# Mutating a nanobody against a sulfur carrier protein

The starting design is a 122-residue nanobody that sits against the molybdopterin synthase sulfur carrier subunit from Rhodopirellula, using its three CDR loops and part of its framework.

Target: MNEPRSIEVLLFAGASEAADGADRVIVQSHENTTASDLMKQLADQYAALAPLAQRSRLAIDQKYVSPSHVIQPGAEVALIPPVSGG

Starting design: AVQLQASGGGFVQPGGSLRLSCAASGFTSDIHITGWFRQAPGKEREFVSAIIRSGGSTYYADSVKGRFTISRDNSKNTVYLQMNSLRAEDTATYYCAALVVYYEDEYVRIYWGQGTQVTVSS

Numbering runs sequentially along each chain and follows no antibody scheme. The binder's Ile33, Phe37, Ala97 and Leu99 gather around target Phe12, while its Phe47 and Tyr59 lie against the target stretch from Ala13 to Glu17. In CDR3, Glu106 and Val108 form backbone hydrogen bonds with target Tyr64 and Gln62, respectively. Binder His32 and Val101 rest on Val83, near the target's C-terminus.

All structures and outcomes here are computed predictions, with no experimental check. Each round mutates the parent, meaning the best design so far, and is judged against it.

1. Do Gly55Ser and Ile110Met make the association with the target less stable? Prediction: No, it becomes more stable, and both mutations carry forward. In CDR3, Met110 reaches target Phe12, whereas isoleucine has no lasting contact. Binder Phe47 and Ala50 also meet that ring as Ala97 leaves it. Ser55, in CDR2, finds no steady partner, so the longer, flexible methionine is the likelier contributor.

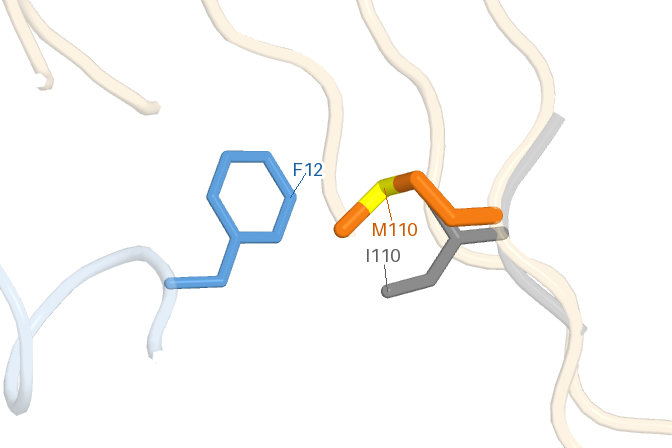
Ile110Met beside target Phe12, with the old side chain gray, the new one orange and the target blue. In every panel, a dashed line is a polar contact in that particular model; only those that persist from model to model count as bonds in the text.

2. Is binding better after Ser57Thr and Tyr107Arg, or not? Prediction: Better, yes, and this becomes the parent. Binder position 57 makes no steady contact either way, and Arg107 lies against target Lys63 just as tyrosine does. Binder Arg109 recovers a hydrogen bond to target Gln62 lost in round 1, but the contacts do not clearly explain the gain.

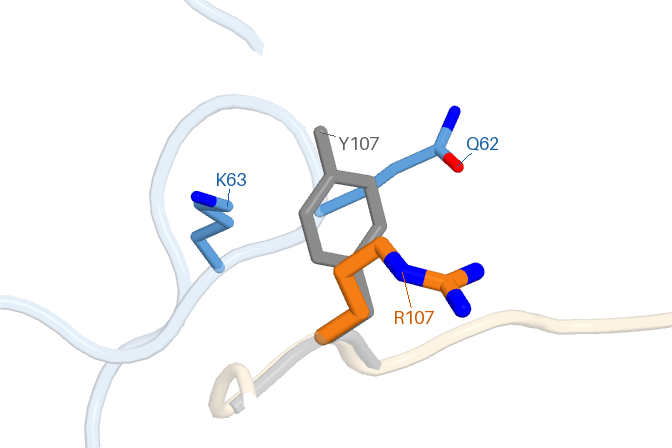
Tyr107Arg with target Gln62 and Lys63.

3. Is the interaction likely to be reinforced by Met110Ile? Prediction: No, likely undermined, so methionine stays. Restoring isoleucine takes binder positions 110, 47 and 50 off target Phe12, although Ala97 returns to it. This reversal isolates the value of Met110, which probably lies in enclosing the ring more fully.

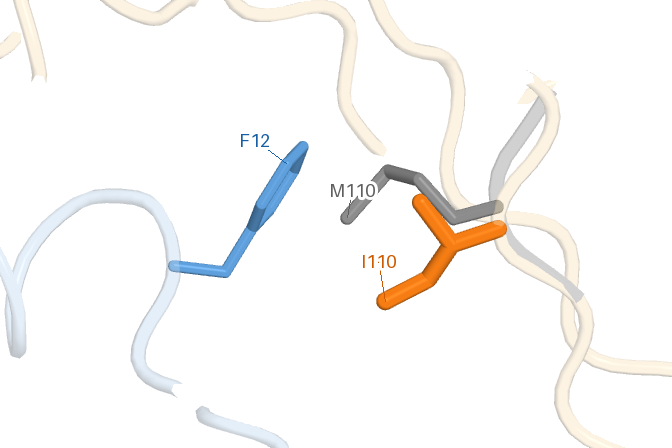
Met110Ile next to target Phe12.

4. Arg109Pro would impair recognition of the target: true? Prediction: Not true; recognition improves, and proline joins the parent. It gives up arginine's hydrogen bond and only grazes target Gln62. However, neighboring Val108 now packs against target Gln62 and Lys63, and binder His32 hydrogen-bonds to the backbone of target Val83. Proline restricts backbone motion and may hold CDR3 in a suitable shape.

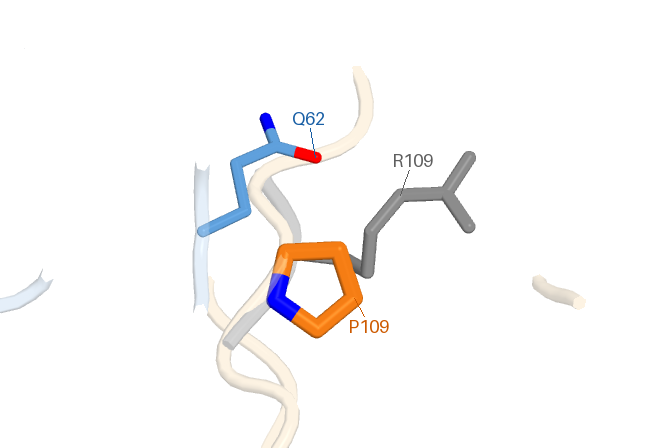
Arg109Pro beside target Gln62.

5. Would His32Tyr and Leu99Val be worth keeping? Prediction: No, binding declines sharply, and the parent stands. In CDR1, Tyr32 extends histidine's contact with target Val83 to the whole stretch from Ile80. The shorter Val99 keeps target Phe12 but loses Ile80, and other CDR3 contacts fall away. Extra contacts in one loop need not mean a better interface overall.

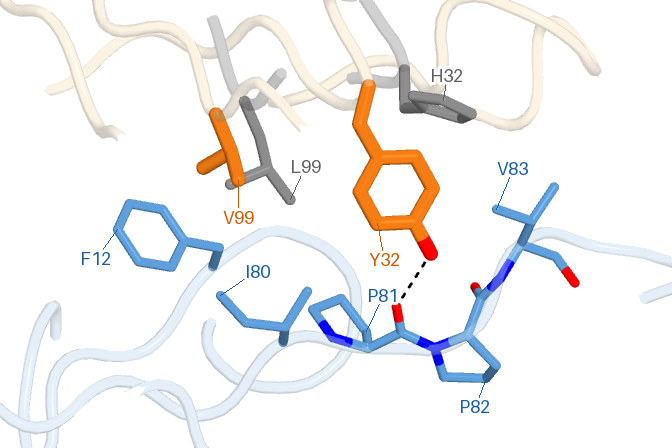
His32Tyr and Leu99Val with target Phe12 and Ile80 through Val83.

6. What do Glu106Ala and Pro109Leu do to binding? Prediction: They greatly impair it and are dropped. Ala106 preserves glutamate's backbone bond and packing with target Tyr64. Leu109 touches target Gln62 more than proline does, but binder Val108 loses the packing gained in round 4. That fits a shaping role for proline, though either mutation could be responsible.

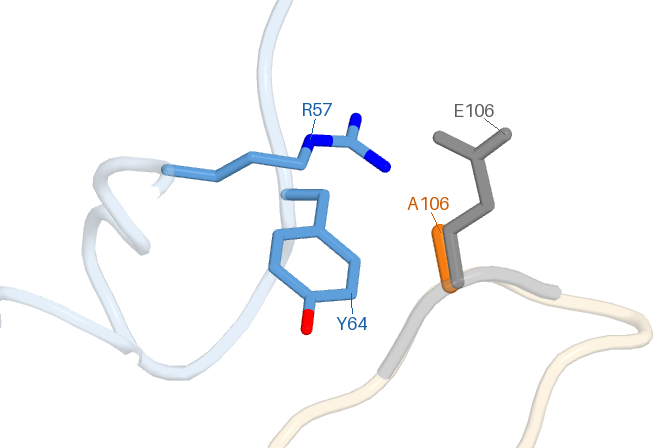
Glu106Ala with target Arg57 and Tyr64.

7. Do Leu99Phe and Met110Tyr make the association less stable? Prediction: Yes, much less stable, so neither is kept. Both parent residues touch target Phe12, with Leu99 also reaching Ile80, while the variant cannot be placed reliably on the target. Two rigid aromatic rings may overcrowd this patch.

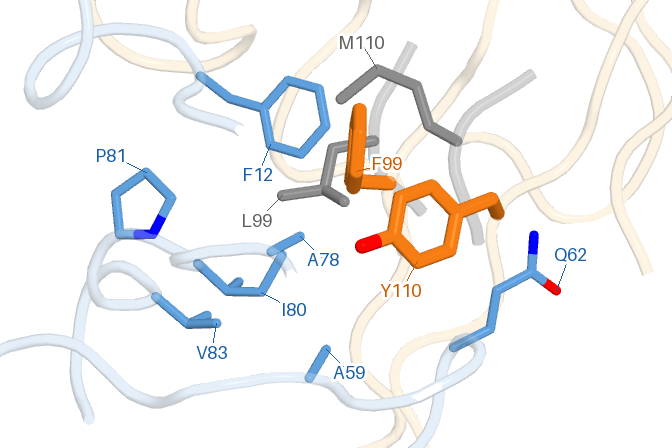
Leu99Phe and Met110Tyr among target residues including Phe12, Gln62 and Ile80.

8. Is binding better after Val108Trp, or not? Prediction: It is far worse, and valine stays. Val108 nestles among target Gln62, Lys63, Tyr64 and Ile80 while bonding to the Gln62 backbone. With tryptophan, no trustworthy binding arrangement emerges, suggesting that the space is too tight for so large a side chain.

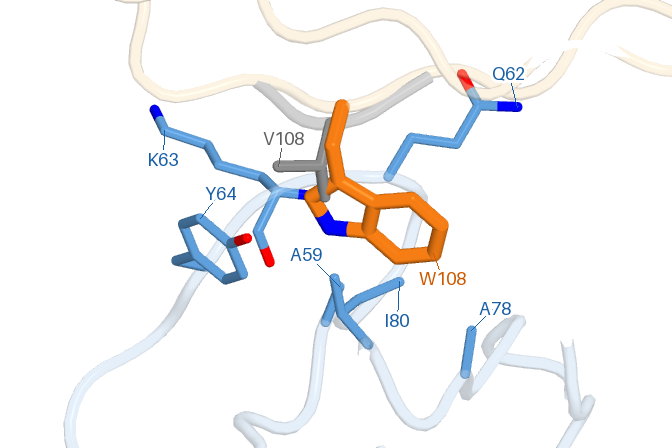
Val108Trp with target residues including Gln62, Lys63, Tyr64 and Ile80.

9. Is Asp105Thr likely to reinforce the interaction? Prediction: No, it is likely left as is, and the parent is unchanged. This CDR3 aspartate has no steady partner, and threonine only brushes target Lys63. The position seems too peripheral for the lost charge to matter.

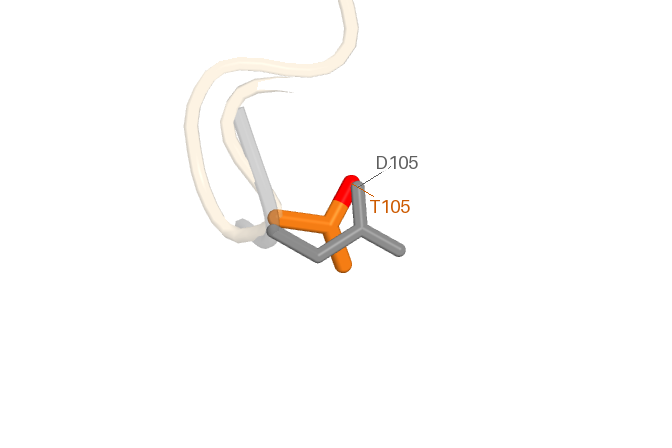
Asp105Thr, with no target residue near enough to draw.

10. Ser54Asn and Tyr103Arg would impair recognition: true? Prediction: True, severely, and the pair is set aside. Asn54 skims target Gly85, where the parent's serine has no steady contact, and Arg103 keeps little of tyrosine's packing on target Val83. Binder His32 also loses its hydrogen bond, and Arg107 leaves target Lys63. This round alone cannot apportion the blame.

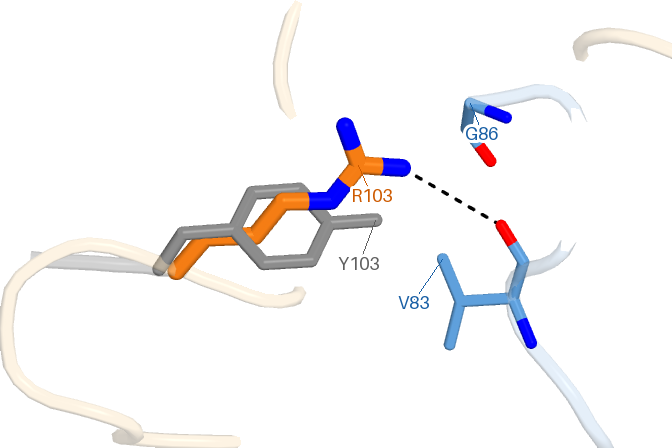
Tyr103Arg near target Val83 and Gly86.

11. Would Ser55Asp and Arg107Glu be worth keeping? Prediction: Not especially; binding barely changes, and neither carries forward. Asp55 trades serine's faint touch on target Gly86 for a hydrogen bond to the Gly85 backbone. Glu107 lies against target Lys63 as arginine does. Opposite charges might be expected to help, but no salt bridge appears.

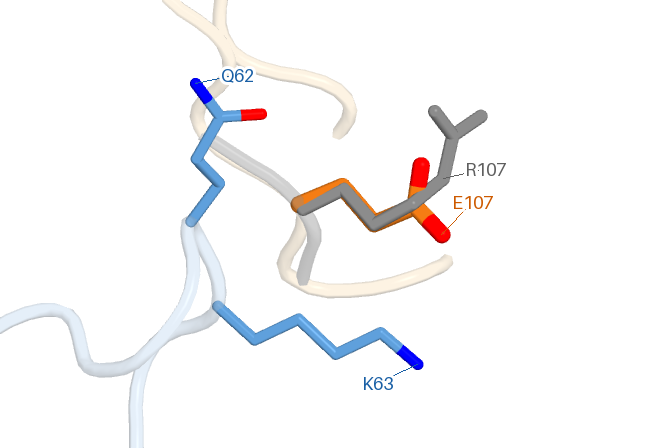
Arg107Glu with target Gln62 and Lys63.

12. What do Arg107Tyr and Val108Phe do to binding? Prediction: They impair it heavily and are discarded. The parent residues line target Gln62 through Tyr64, but the variant has no dependable placement. Since the starting design docks with Tyr107, suspicion falls on the bulk of Phe108, echoing round 8.

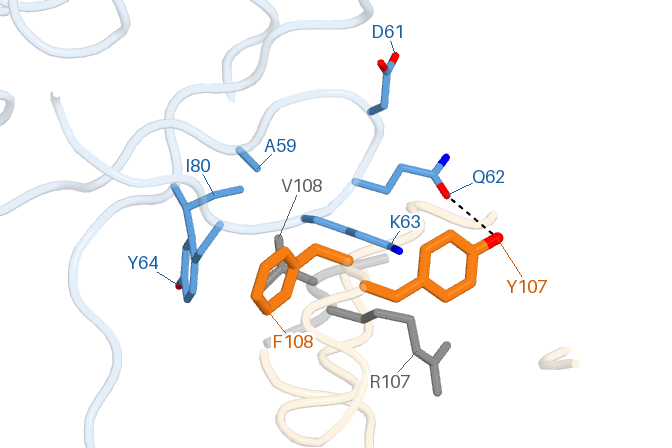
Arg107Tyr and Val108Phe near target Gln62, Lys63, Tyr64 and Ile80.

13. Does Met110Asn make the association less stable? Prediction: Yes, far less, so Met110 remains. A shorter, polar amide replaces the nonpolar chain lying on target Phe12, and the binder's position becomes uncertain. Together with round 3, this suggests that the site needs both reach and hydrophobic character.

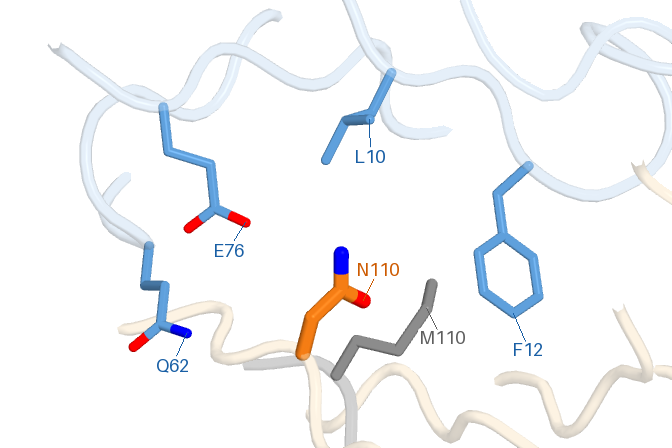
Met110Asn with target Leu10, Phe12, Gln62 and Glu76.

14. Is binding better after Ile33Met and Gly35Ala, or not? Prediction: It is much worse, and both are rejected. In the parent's CDR1, Ile33 covers target Phe12 and Ala13, while Gly35 just grazes Phe12. The variant yields no reliable complex. A longer chain or an added methyl group may crowd the ring, but the effects are not separated.

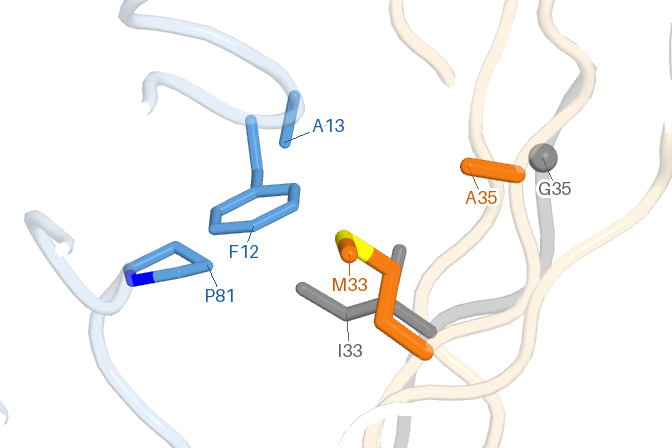
Ile33Met and Gly35Ala with target Phe12, Ala13 and Pro81.

15. Is the interaction likely to be reinforced by Ile52Tyr? Prediction: Yes, likely reinforced, and Tyr52 enters the parent. Isoleucine at this CDR2 position has no lasting target contact. Tyrosine hydrogen-bonds to the backbone of target Pro82 and lies against Val83, Gly85 and Gly86. A broad ring tipped with a hydroxyl seems well suited to a tail that offers so much bare backbone.

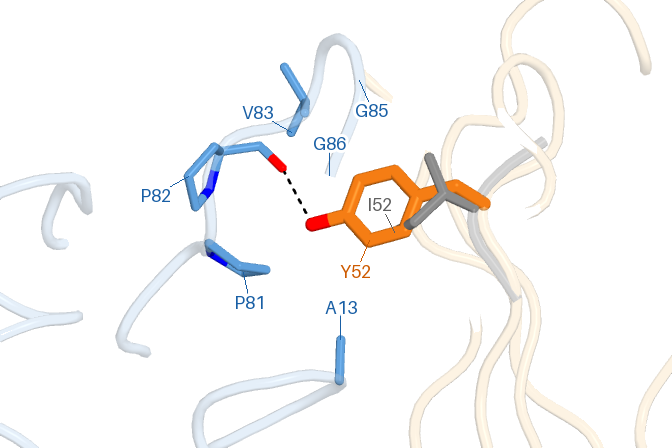
Ile52Tyr with target residues including Pro82, Val83, Gly85 and Gly86.

16. His32Trp and Tyr59Leu would impair recognition: true? Prediction: True, by a wide margin, so the parent holds. His32 bonds to target Val83, while binder Tyr59 covers target Ala13, Gly14 and Glu17 and bonds to the Gly86 backbone. The variant cannot be positioned with confidence. Tryptophan's bulk, the loss of tyrosine's ring and hydroxyl, or both could be the cause.

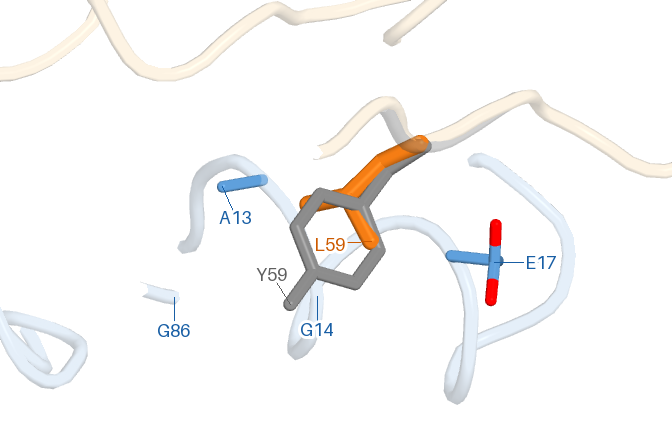
Tyr59Leu, with the variant laid onto the parent's pose, near target Ala13, Gly14, Glu17 and Gly86.

17. Would Tyr103Arg alone be worth keeping? Prediction: Not especially; binding hardly moves, and tyrosine stays. In this parent, Tyr103 only brushes target Val83, and arginine is similarly light on Val83 and Ser84. This points toward Ser54Asn as the problem in round 10, although the parent has since gained Tyr52, which clouds the comparison.

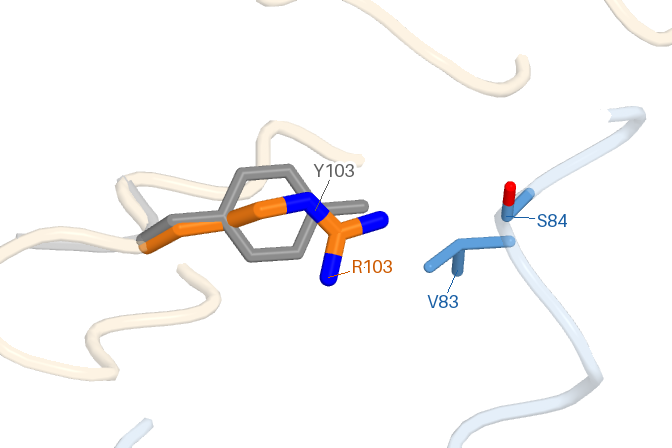
Tyr103Arg beside target Val83 and Ser84.

18. What do Ser55Tyr and Tyr59Val do to binding? Prediction: They strongly impair it and are not adopted. In the parent, Ser55 and Tyr59 hydrogen-bond to target Gly85 and Gly86, but neither replacement holds any steady contact. The binder shifts, and its Arg45 loses a salt bridge to target Asp23. Both rounds that replace Tyr59 fare badly, though neither tests it alone.

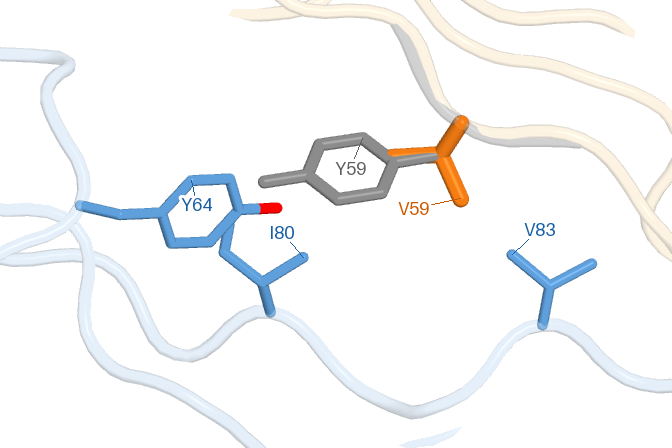
Tyr59Val, with the old binder laid onto the new pose, near target Tyr64, Ile80 and Val83.

19. Does Leu99Val alone make the association less stable? Prediction: Yes, much less stable, and leucine is retained. Valine still touches target Phe12 but misses Ile80, and binder Phe47 and Ala50 come off Phe12. A new salt bridge from binder Glu106 to target Arg57 does not make up the loss. Leucine's extra reach appears important, and losing it may be enough to explain round 5.

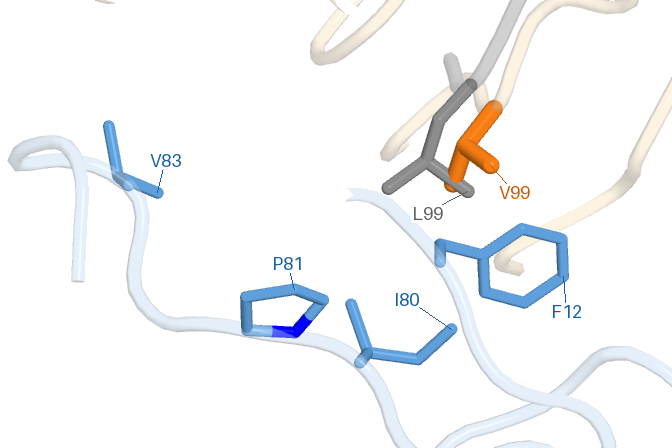
Leu99Val with target Phe12, Ile80, Pro81 and Val83.

The best design overall comes from round 15 and carries Ile52Tyr, Gly55Ser, Ser57Thr, Tyr107Arg, Arg109Pro and Ile110Met. It is predicted to bind far better than the starting design, with a confidently modelled interface.

Final design: AVQLQASGGGFVQPGGSLRLSCAASGFTSDIHITGWFRQAPGKEREFVSAIYRSSGTTYYADSVKGRFTISRDNSKNTVYLQMNSLRAEDTATYYCAALVVYYEDERVPMYWGQGTQVTVSS

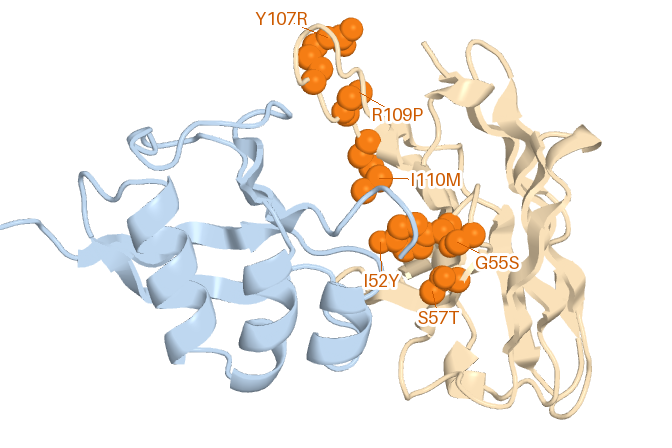
The final complex, with the target pale blue, the binder pale orange and side chains that differ from the start as orange spheres.

The predictions favor a close-fitting nonpolar enclosure for target Phe12, built from binder Ile33, Phe37, Phe47, Ala50, Leu99 and Met110. Position 99 does best with leucine, which spans target Phe12 and Ile80, and position 110 with a long, flexible, hydrophobic side chain. Along target Gln62 to Tyr64, they favor backbone pairing, a compact valine at binder position 108 and proline at 109. At the target's tail, they favor binder Tyr52, accompanied by the hydrogen-bonding His32, Ser55 and Tyr59.

Binder positions 103, 105 and 107 appear more forgiving. The changes to avoid, on these predictions, are aromatic bulk at 108, shorter side chains at 99 or 110 and, less certainly, crowding target Phe12 or replacing binder Tyr59 with an aliphatic residue.